# Substitutions in a nanobody directed at a DNA methylase

DNA methylase target sequence: MKRSPLFSEELGIALGRRNDREYFKWFLASLLFGARISATIAVHTYQAFARHHLLRPRRILDAGWDYLVNPIMREGGYVRYDGRKSTQVLRDCQFLLSEYRGSLSRLHERATDEEDLEAKLLAFYGVGPVTTNIFLRELRPCWAKADPEPLPMVLEAARAVGLDMDAFERKSVAFARIEAGLIRLHKEVR

Starting nanobody, numbered sequentially rather than by an antibody scheme: QVQLVESGGGLVQAGGSLRLSCAASGSNLRIRNAGWYRQAPGKQRDFLAVIFSDGEIPYADSVKGRFTISRDNAKNTAYLQMNSLKVEDTAVYYCAAKFGPYSSWNYWGQGTQVTVSS

This is the structural model for those sequences.
């Protein structure tokens, strides 16, 4: 558990580098994982963004809606609600550029506390509590205000294997790795 | 008002080459991004290649190494050089272009037929 790979790491995203390029890659991935689609489709769709060099907000806006639908969403197998997801991605890229000059670090710096950080993320188009949790839980070691409550399914999975999560520092990489492992364990049992 | 006009289609033998052109006309708008797609009868429209304003050029795996997209900004025109053509390349070829950063949608040409005979 405590050595489980992070979901960001499996996508080749290096959050430990503490830069806006890596934060945006993870934000884009979180928008895809937060949808009601399989994790496999979310991964393949992120990889399509990567193959097409669409990992920066200005590049995504420049590509436009038609290109996001075909070939990006199509290559990922994201065929249901592909138009809606493409609209969300575009609007959220525009919002990030307009409000924060494209910098998620700037969003974090402007947040007054943990609750305000979550509120600022919820202000993005189509971003709800699930996407917010996905994004913030792997930023625990990097962002002082990123400390979302562990999901009930994570706490249940921990109890089932006799793991005491309170034995680990919540802001540590070890805690984030344990969370990732427990989420994988829960999804395998589903 | 803005029109994209494809040209260069036709009948060609397998192994041959064709060069498609896509010219923007009817406006002073300059092509920002240009792409090529194709559609065979009864099939979905397939992405082939795009040339972005910053010079990035993604290709579909099915045509990589055989097809080359390029542009001539002075002529407001995009090109698709198609080499080593196969019967499977038979389709209507469509050009698509985006003219500004605020436009969400591509403009599309009417299409040009490419037929590859064995």
């Amino acid at each position: 558990m405590k050595r489980s790979p992070l979901f960001s790491e499996e996508l080749g995203i290096a959050l430990g580098r503490r830069n806006d390029r890596e934060y945006f890659k993870w934000f884009l991935a979180s928008l895809l994982f937060g949808a009601r689609i399989s994790a496999t489709i979310a991964v393949h769709t992120y990889q399509a963004f990567a193959r097409h060099h669409l990992l920066r907000p200005r590049r995504i806006l420049d590509a436009g809606w038609d290109y996001l639908v075909n070939p990006i969403m199509r290559e990922g197998g994201y065929v249901r609600y592909d138009g809606r997801k493409s609209t969300q991605v575009l609007r959220d890229c525009q919002f990030l550029l307009s409000e924060y000059r494209g910098s998620l670090s700037r969003l974090h710096e402007r947040a007054t506390d943990e609750e305000d950080l979550e509120a600022k993320l919820l202000a993005f188009y189509g971003v709800g509590p699930v996407t917010t949790n996905i994004f913030l839980r792997e930023l625990r070691p990097c962002w002082a205000k990123a400390d979302p409550e562990p999901l009930p399914m994570v706490l249940e999975a921990a109890r089932a294997v006799g793991l005491d999560m309170d034995a680990f520092e919540r802001k540590s990489v070890a805690f984030a790795r344990i969370e990732a492992g427990l989420i994988r364990l829960h999804k395998e049992v589903r | 008002q803005v029109q994209l006009v494809e040209s260069g289609g036709g009948l060609v033998q397998a192994g041959g080459s064709l060069r498609l052109s896509c010219a923007a006309s009817g406006s002073n708008l300059r092509i920002r991004n240009a792409g090529w797609y194709r559609q065979a009868p009864g099939k979905q429209r397939d992405f082939l290649a795009v040339i972005f304003s910053d010079g990035e050029i993604p290709y579909a795996d099915s045509v990589k190494g055989r097809f080359t997209i390029s542009r001539d900004n002075a002529k407001n025109t995009a090109y698709l050089q198609m080499n080593s053509l196969k019967v499977e390349d038979t389709a209507v070829y469509y050009c698509a272009a985006k003219f500004g950063p605020y436009s969400s949608w591509n403009y599309w040409g009417q299409g040009t037929q490419v037929t590859v005979s064995s």

All structures and binding outcomes described here are computed predictions, and none is measured in an assay.

1. The first mutant carries E56D in CDR2, where the binder's glutamate rests against target H53. Its predicted affinity is higher than that of the starting design. The aspartate stays against H53, hydrogen-bonds to it and forms a salt bridge with target R59, while binder P58 loses its packing on target H52. The shorter side chain may position the same charge better. E56D enters the working design.

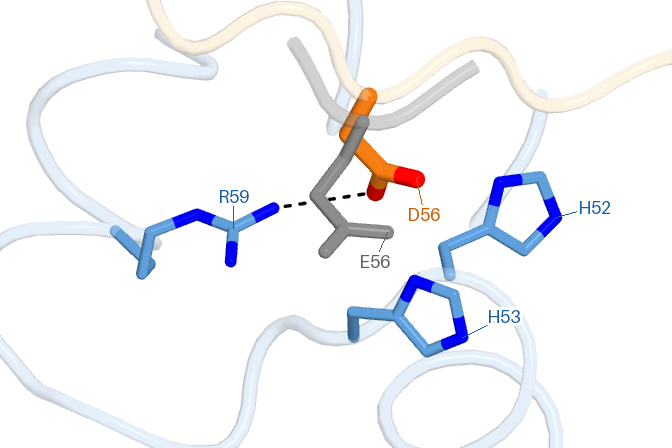
E56D is shown with the old side chain in gray, the new one in orange, and target H52, H53 and R59 in blue. Each close-up shows one of several predicted models, with close polar atoms joined by dashes; the text counts only contacts that most of the models share.

2. Y102E replaces a CDR3 tyrosine that only grazes target R58 and Q94. Binding is predicted to be about equivalent to that of the working design, which keeps Y102. The glutamate finds no steady partner, suggesting that an acid here gains little from the nearby target arginine.

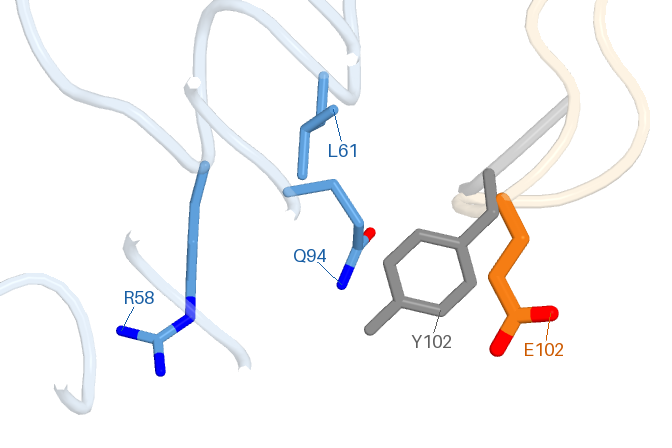
Y102E is shown with target R58, L61 and Q94.

3. D56S removes the CDR2 carboxylate that bonds to target H53 and R59. The modelled hold on the target is neither firmer nor looser, and D56 stays. Serine gives up those bonds and only brushes R59. The salt bridge therefore appears dispensable, and the gain in mutant 1 may owe more to removing an ill-fitting glutamate than to adding bonds.

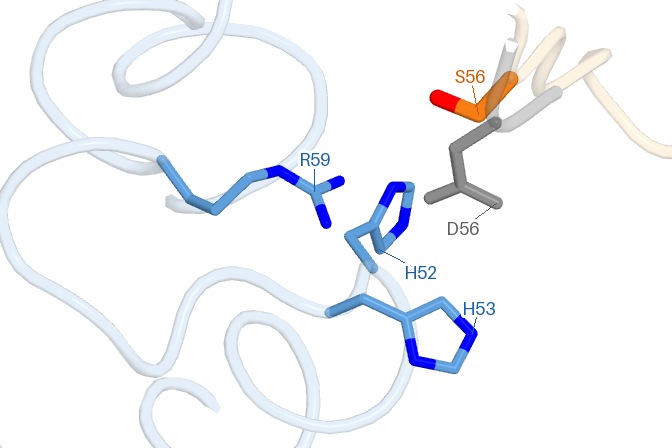
D56S is shown with target H52, H53 and R59.

4. N33K alters a CDR1 asparagine that hydrogen-bonds to the backbone of target D62. Predicted affinity is far lower than the working design's, and the substitution is dropped. The lysine lies against target D62 and A63 and bonds to the A63 backbone instead. Binder F52 and S53 gain contacts, while binder N106 loses its packing on target D66. A long, charged side chain may be a poor replacement for a short amide here, although the contacts do not explain the size of the loss.

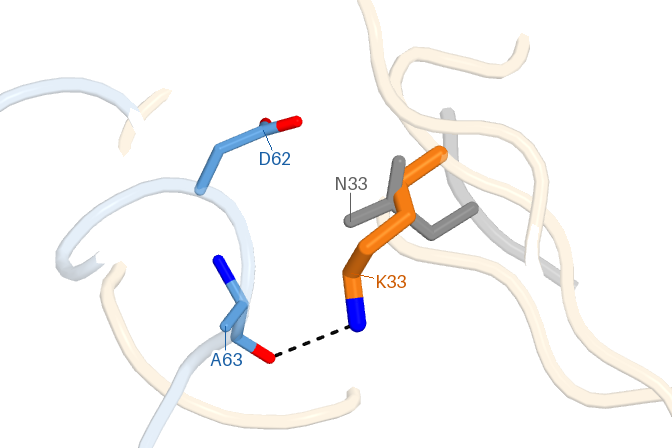
N33K is shown with target D62 and A63.

5. P58Y replaces a CDR2 proline in light contact with target H52 and Y67. Computed binding is about equivalent, so the working design keeps P58. The tyrosine packs against H52 and hydrogen-bonds to its backbone and to target H53, but binder D56 loses its own bond to H53. The new contacts may partly replace existing ones rather than add to them.

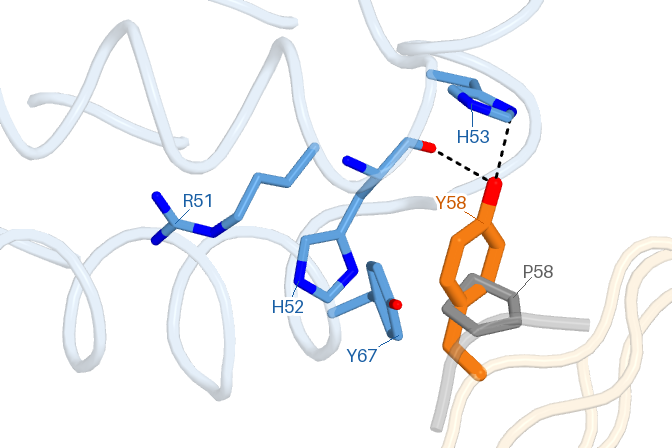
P58Y is shown with target R51, H52, H53 and Y67.

6. F52R exchanges a CDR2 phenylalanine that sits against target A63 and Y67. Compared with the working design, the mutant is predicted to hold the target more firmly. The arginine hydrogen-bonds to Y67 and to the backbone of target H52, and binder S104 gains a backbone-to-backbone bond with target D66. These polar contacts apparently outweigh both the lost aromatic packing and the closeness of positively charged target R59. F52R is carried forward.

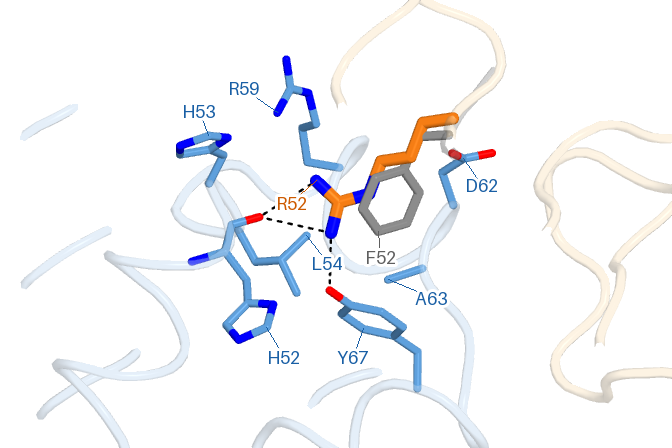
F52R is shown with target H52, H53, L54, R59, D62, A63 and Y67.

7. R32Y replaces the CDR1 arginine that forms a salt bridge with target D62. Predicted affinity is far lower, and R32 is retained. The mutant cannot be placed on the target with confidence, so its contacts are unknown. Loss of the charge pair, which a neutral tyrosine cannot supply, is a plausible cause.

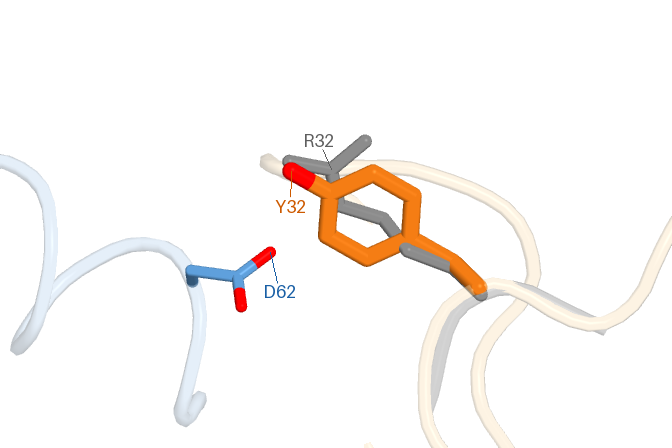
R32Y is overlaid on the earlier design's pose, beside target D62.

8. N106S shortens a CDR3 asparagine that packs against target D66 and bonds to it through the binder backbone. Binding is predicted to be far worse, and the working design is unchanged. The serine makes no steady contact and the pose shifts. Binder Y37 loses its packing on target N70, and binder R52 and K98 lose their bonds to target Y67 and the D62 backbone, respectively. The asparagine side chain may help seat CDR3 in a way that supports the wider interface.

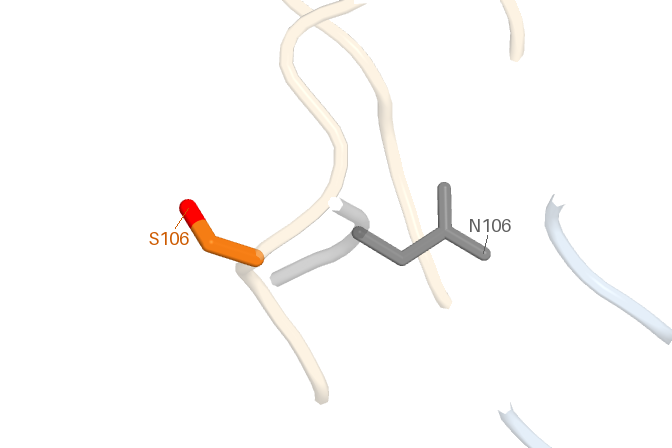
N106S is shown with the old binder overlaid on the new pose and no target residue close enough to draw.

9. S104F enlarges a CDR3 serine that touches target W65 and makes backbone-to-backbone bonds with W65 and D66. The expected hold on the target is about the same, and S104 stays. Phenylalanine keeps the bond to W65, loses that to D66 and reaches target L90, while binder K98 gains packing on target D62. The added packing may simply offset what is lost.

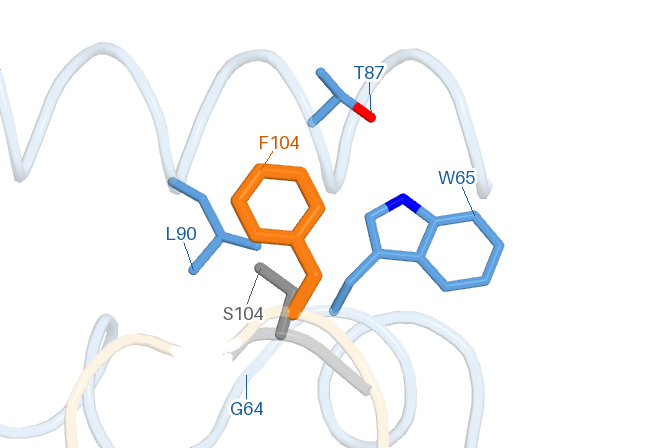
S104F is shown with target G64, W65, T87 and L90.

10. Y102A truncates the CDR3 tyrosine, which in the current working design rests on target L61. Computed affinity is far lower, and the substitution is discarded. No reliable pose emerges. Lost packing on L61 may be responsible, yet glutamate is tolerated in mutant 2, so a ring is not always required. The position may matter more now that it engages L61, or alanine may be too small to support the loop.

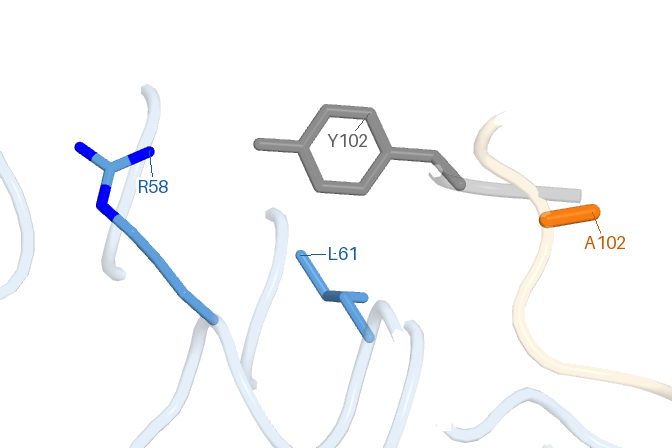
Y102A is overlaid on the earlier design's pose, with target R58 and L61.

11. N33T+S103T alters the CDR1 asparagine, now bonded to the side chain and backbone of target D62, and a CDR3 serine that skims target G64. Predicted binding is far worse, and neither substitution is kept. T33 only grazes D62, and T103 makes faint contacts from target L61 to G64. Binder S104 and N106 lose their backbone bonds to the target's W65–D66 segment. Together with mutant 4, this suggests a need for asparagine at position 33, but a cost from S103T cannot be excluded.

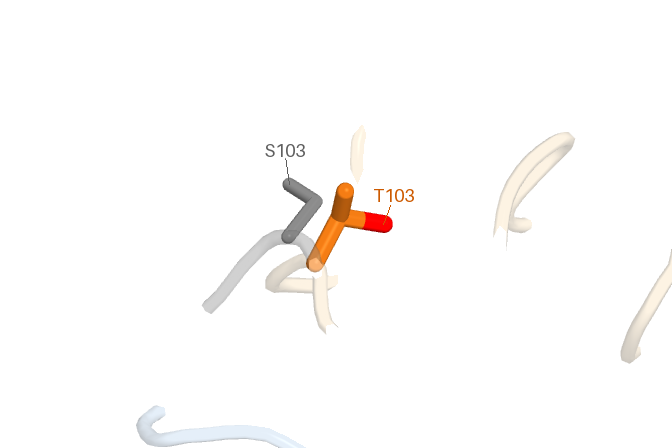
S103T is shown with no target residue close enough to draw.

12. V50F+P101Y replaces a CDR2 valine lying against target Y67 and a CDR3 proline that lightly touches target L61 and D62. The modelled hold is far looser, and the pair is set aside. F50 packs against target A63 and Y67, while Y101 makes only glancing contacts. Binder K98, N106 and W108 gain contacts at target G64 or D66, but binder F47 leaves target H52, and binder K98 and S104 lose their bonds to the backbones of target D62 and D66. Extra bulk or the loss of proline's rigidity may disturb the fit, and this mutant cannot separate the two.

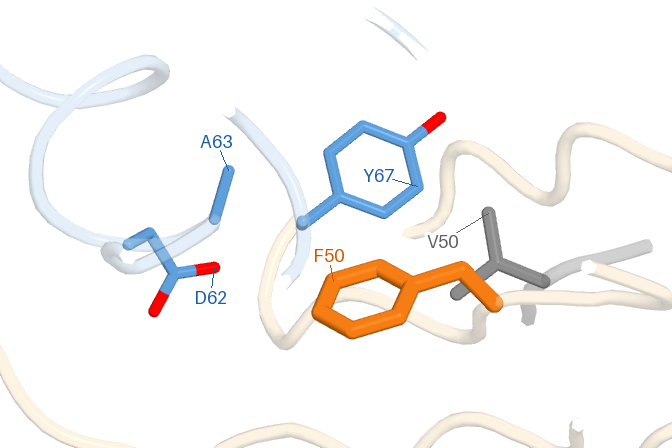
V50F is shown with target D62, A63 and Y67.

13. D56Y puts a ring in place of the CDR2 aspartate that engages target H53 and R59. Predicted affinity is similar, and D56 remains. The tyrosine lies against target H52 and H53 and bonds to the backbone of target R51. Binder R52 and K98 gain packing, while binder N33, F47 and D54 lose interactions with target D62, H52 and R59, respectively. As with serine, the result suggests that position 56 does not need a negative charge.

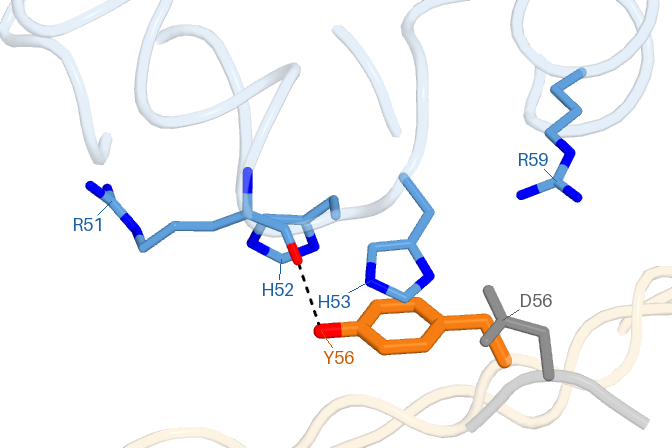
D56Y is shown with target R51, H52, H53 and R59.

14. Y102H+N106S changes the CDR3 residues that contact target L61 and D66, respectively. Binding is computed to be far worse than the working design's, and neither substitution is adopted. The pose is too uncertain to assign contacts. N106S causes a large predicted loss by itself in mutant 8 and could account for this one, leaving the effect of histidine unresolved.

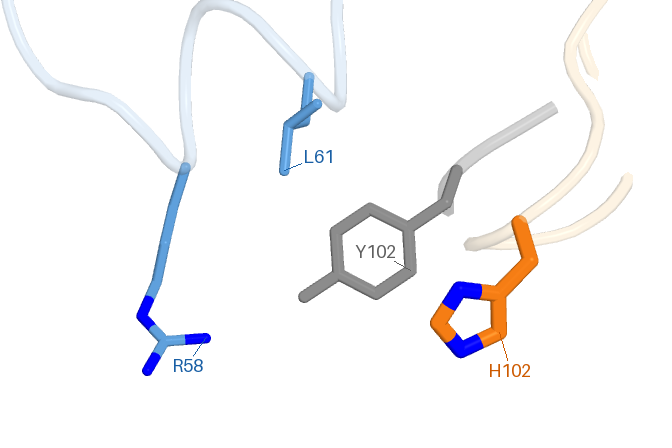
Y102H is overlaid on the earlier design's pose, with target R58 and L61.

15. P58V+W105F replaces the CDR2 proline, now resting on target H52, and a CDR3 tryptophan that packs against target W65. The predicted hold on the target is firmer, and both substitutions join the working design. V58 contacts target H52 and H53, and F105 contacts target W65 and D66, while binder K98 loses its bond to the backbone of target D62. Each new side chain may fit its patch more closely, but the gain cannot be assigned to either alone.

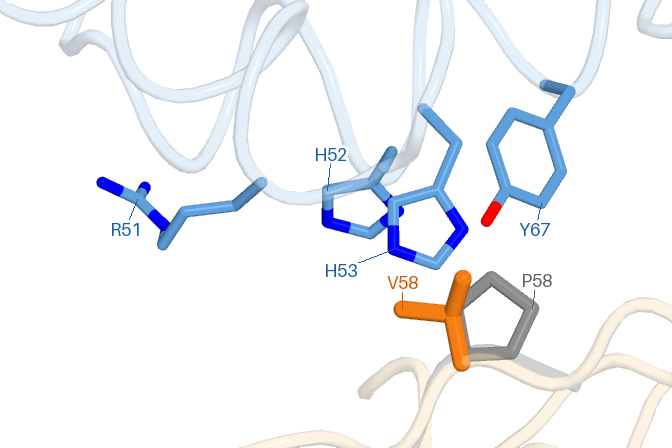
P58V is shown with target R51, H52, H53 and Y67.

16. S104G removes the side chain of the CDR3 serine whose backbone pairs with that of target W65 and D66. Predicted affinity is similar, and S104 is retained. Glycine preserves the same bonds. Together with mutant 9, this suggests that the position works mainly through its backbone.

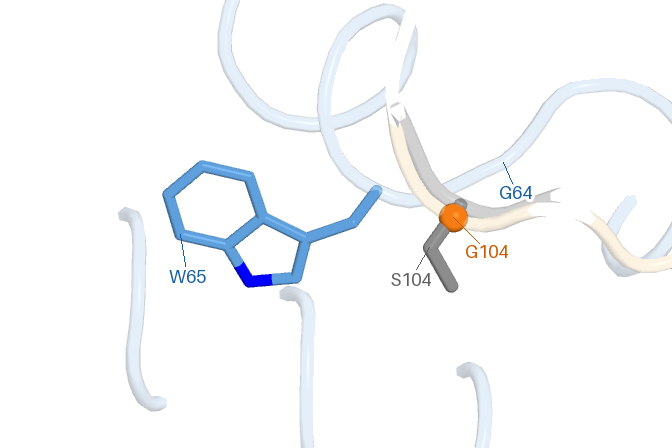
S104G is shown with target G64 and W65.

The best design overall is mutant 15, which carries F52R+E56D+P58V+W105F. It is predicted to bind far better than the starting nanobody, and its interface is modelled with confidence.

Final sequence: QVQLVESGGGLVQAGGSLRLSCAASGSNLRIRNAGWYRQAPGKQRDFLAVIRSDGDIVYADSVKGRFTISRDNAKNTAYLQMNSLKVEDTAVYYCAAKFGPYSSFNYWGQGTQVTVSS

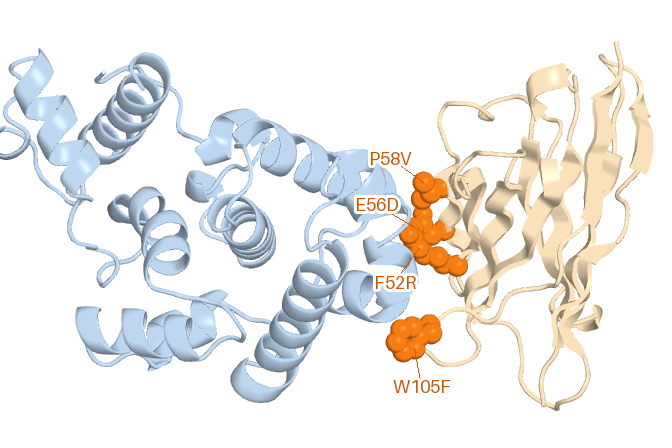
The final complex is shown with the target in pale blue, the binder in pale orange and the side chains that differ from the start as orange spheres.

The predictions favor a binder that meets the acidic residues of this largely helical site with well-placed polar groups. At target D62, they favor a positive charge from binder R32 and a short amide from N33. At target W65 and D66, they favor backbone bonds from CDR3, with asparagine at binder position 106. Arginine is preferred to phenylalanine at binder position 52, where it bridges target Y67 and the H52 backbone. Binder Y102 covers target L61, and binder V58 and F105 are favored as a pair. The framework also contributes, with binder F47 against target H52, Y67 and P71, and binder Y37, Q44, R45 and D46 around target N70 and R74, although no mutant tests these positions.

Binder position 56 accepts aspartate, serine or tyrosine, with glutamate less favored, and position 104 accepts serine, glycine or phenylalanine. The predictions argue against R32Y, N33K, Y102A and N106S, and against the pairs N33T+S103T and V50F+P101Y. Overall, they favor preserving the polar contacts around target D62 and D66 over adding aromatic bulk, which brings no predicted gain wherever it is tried.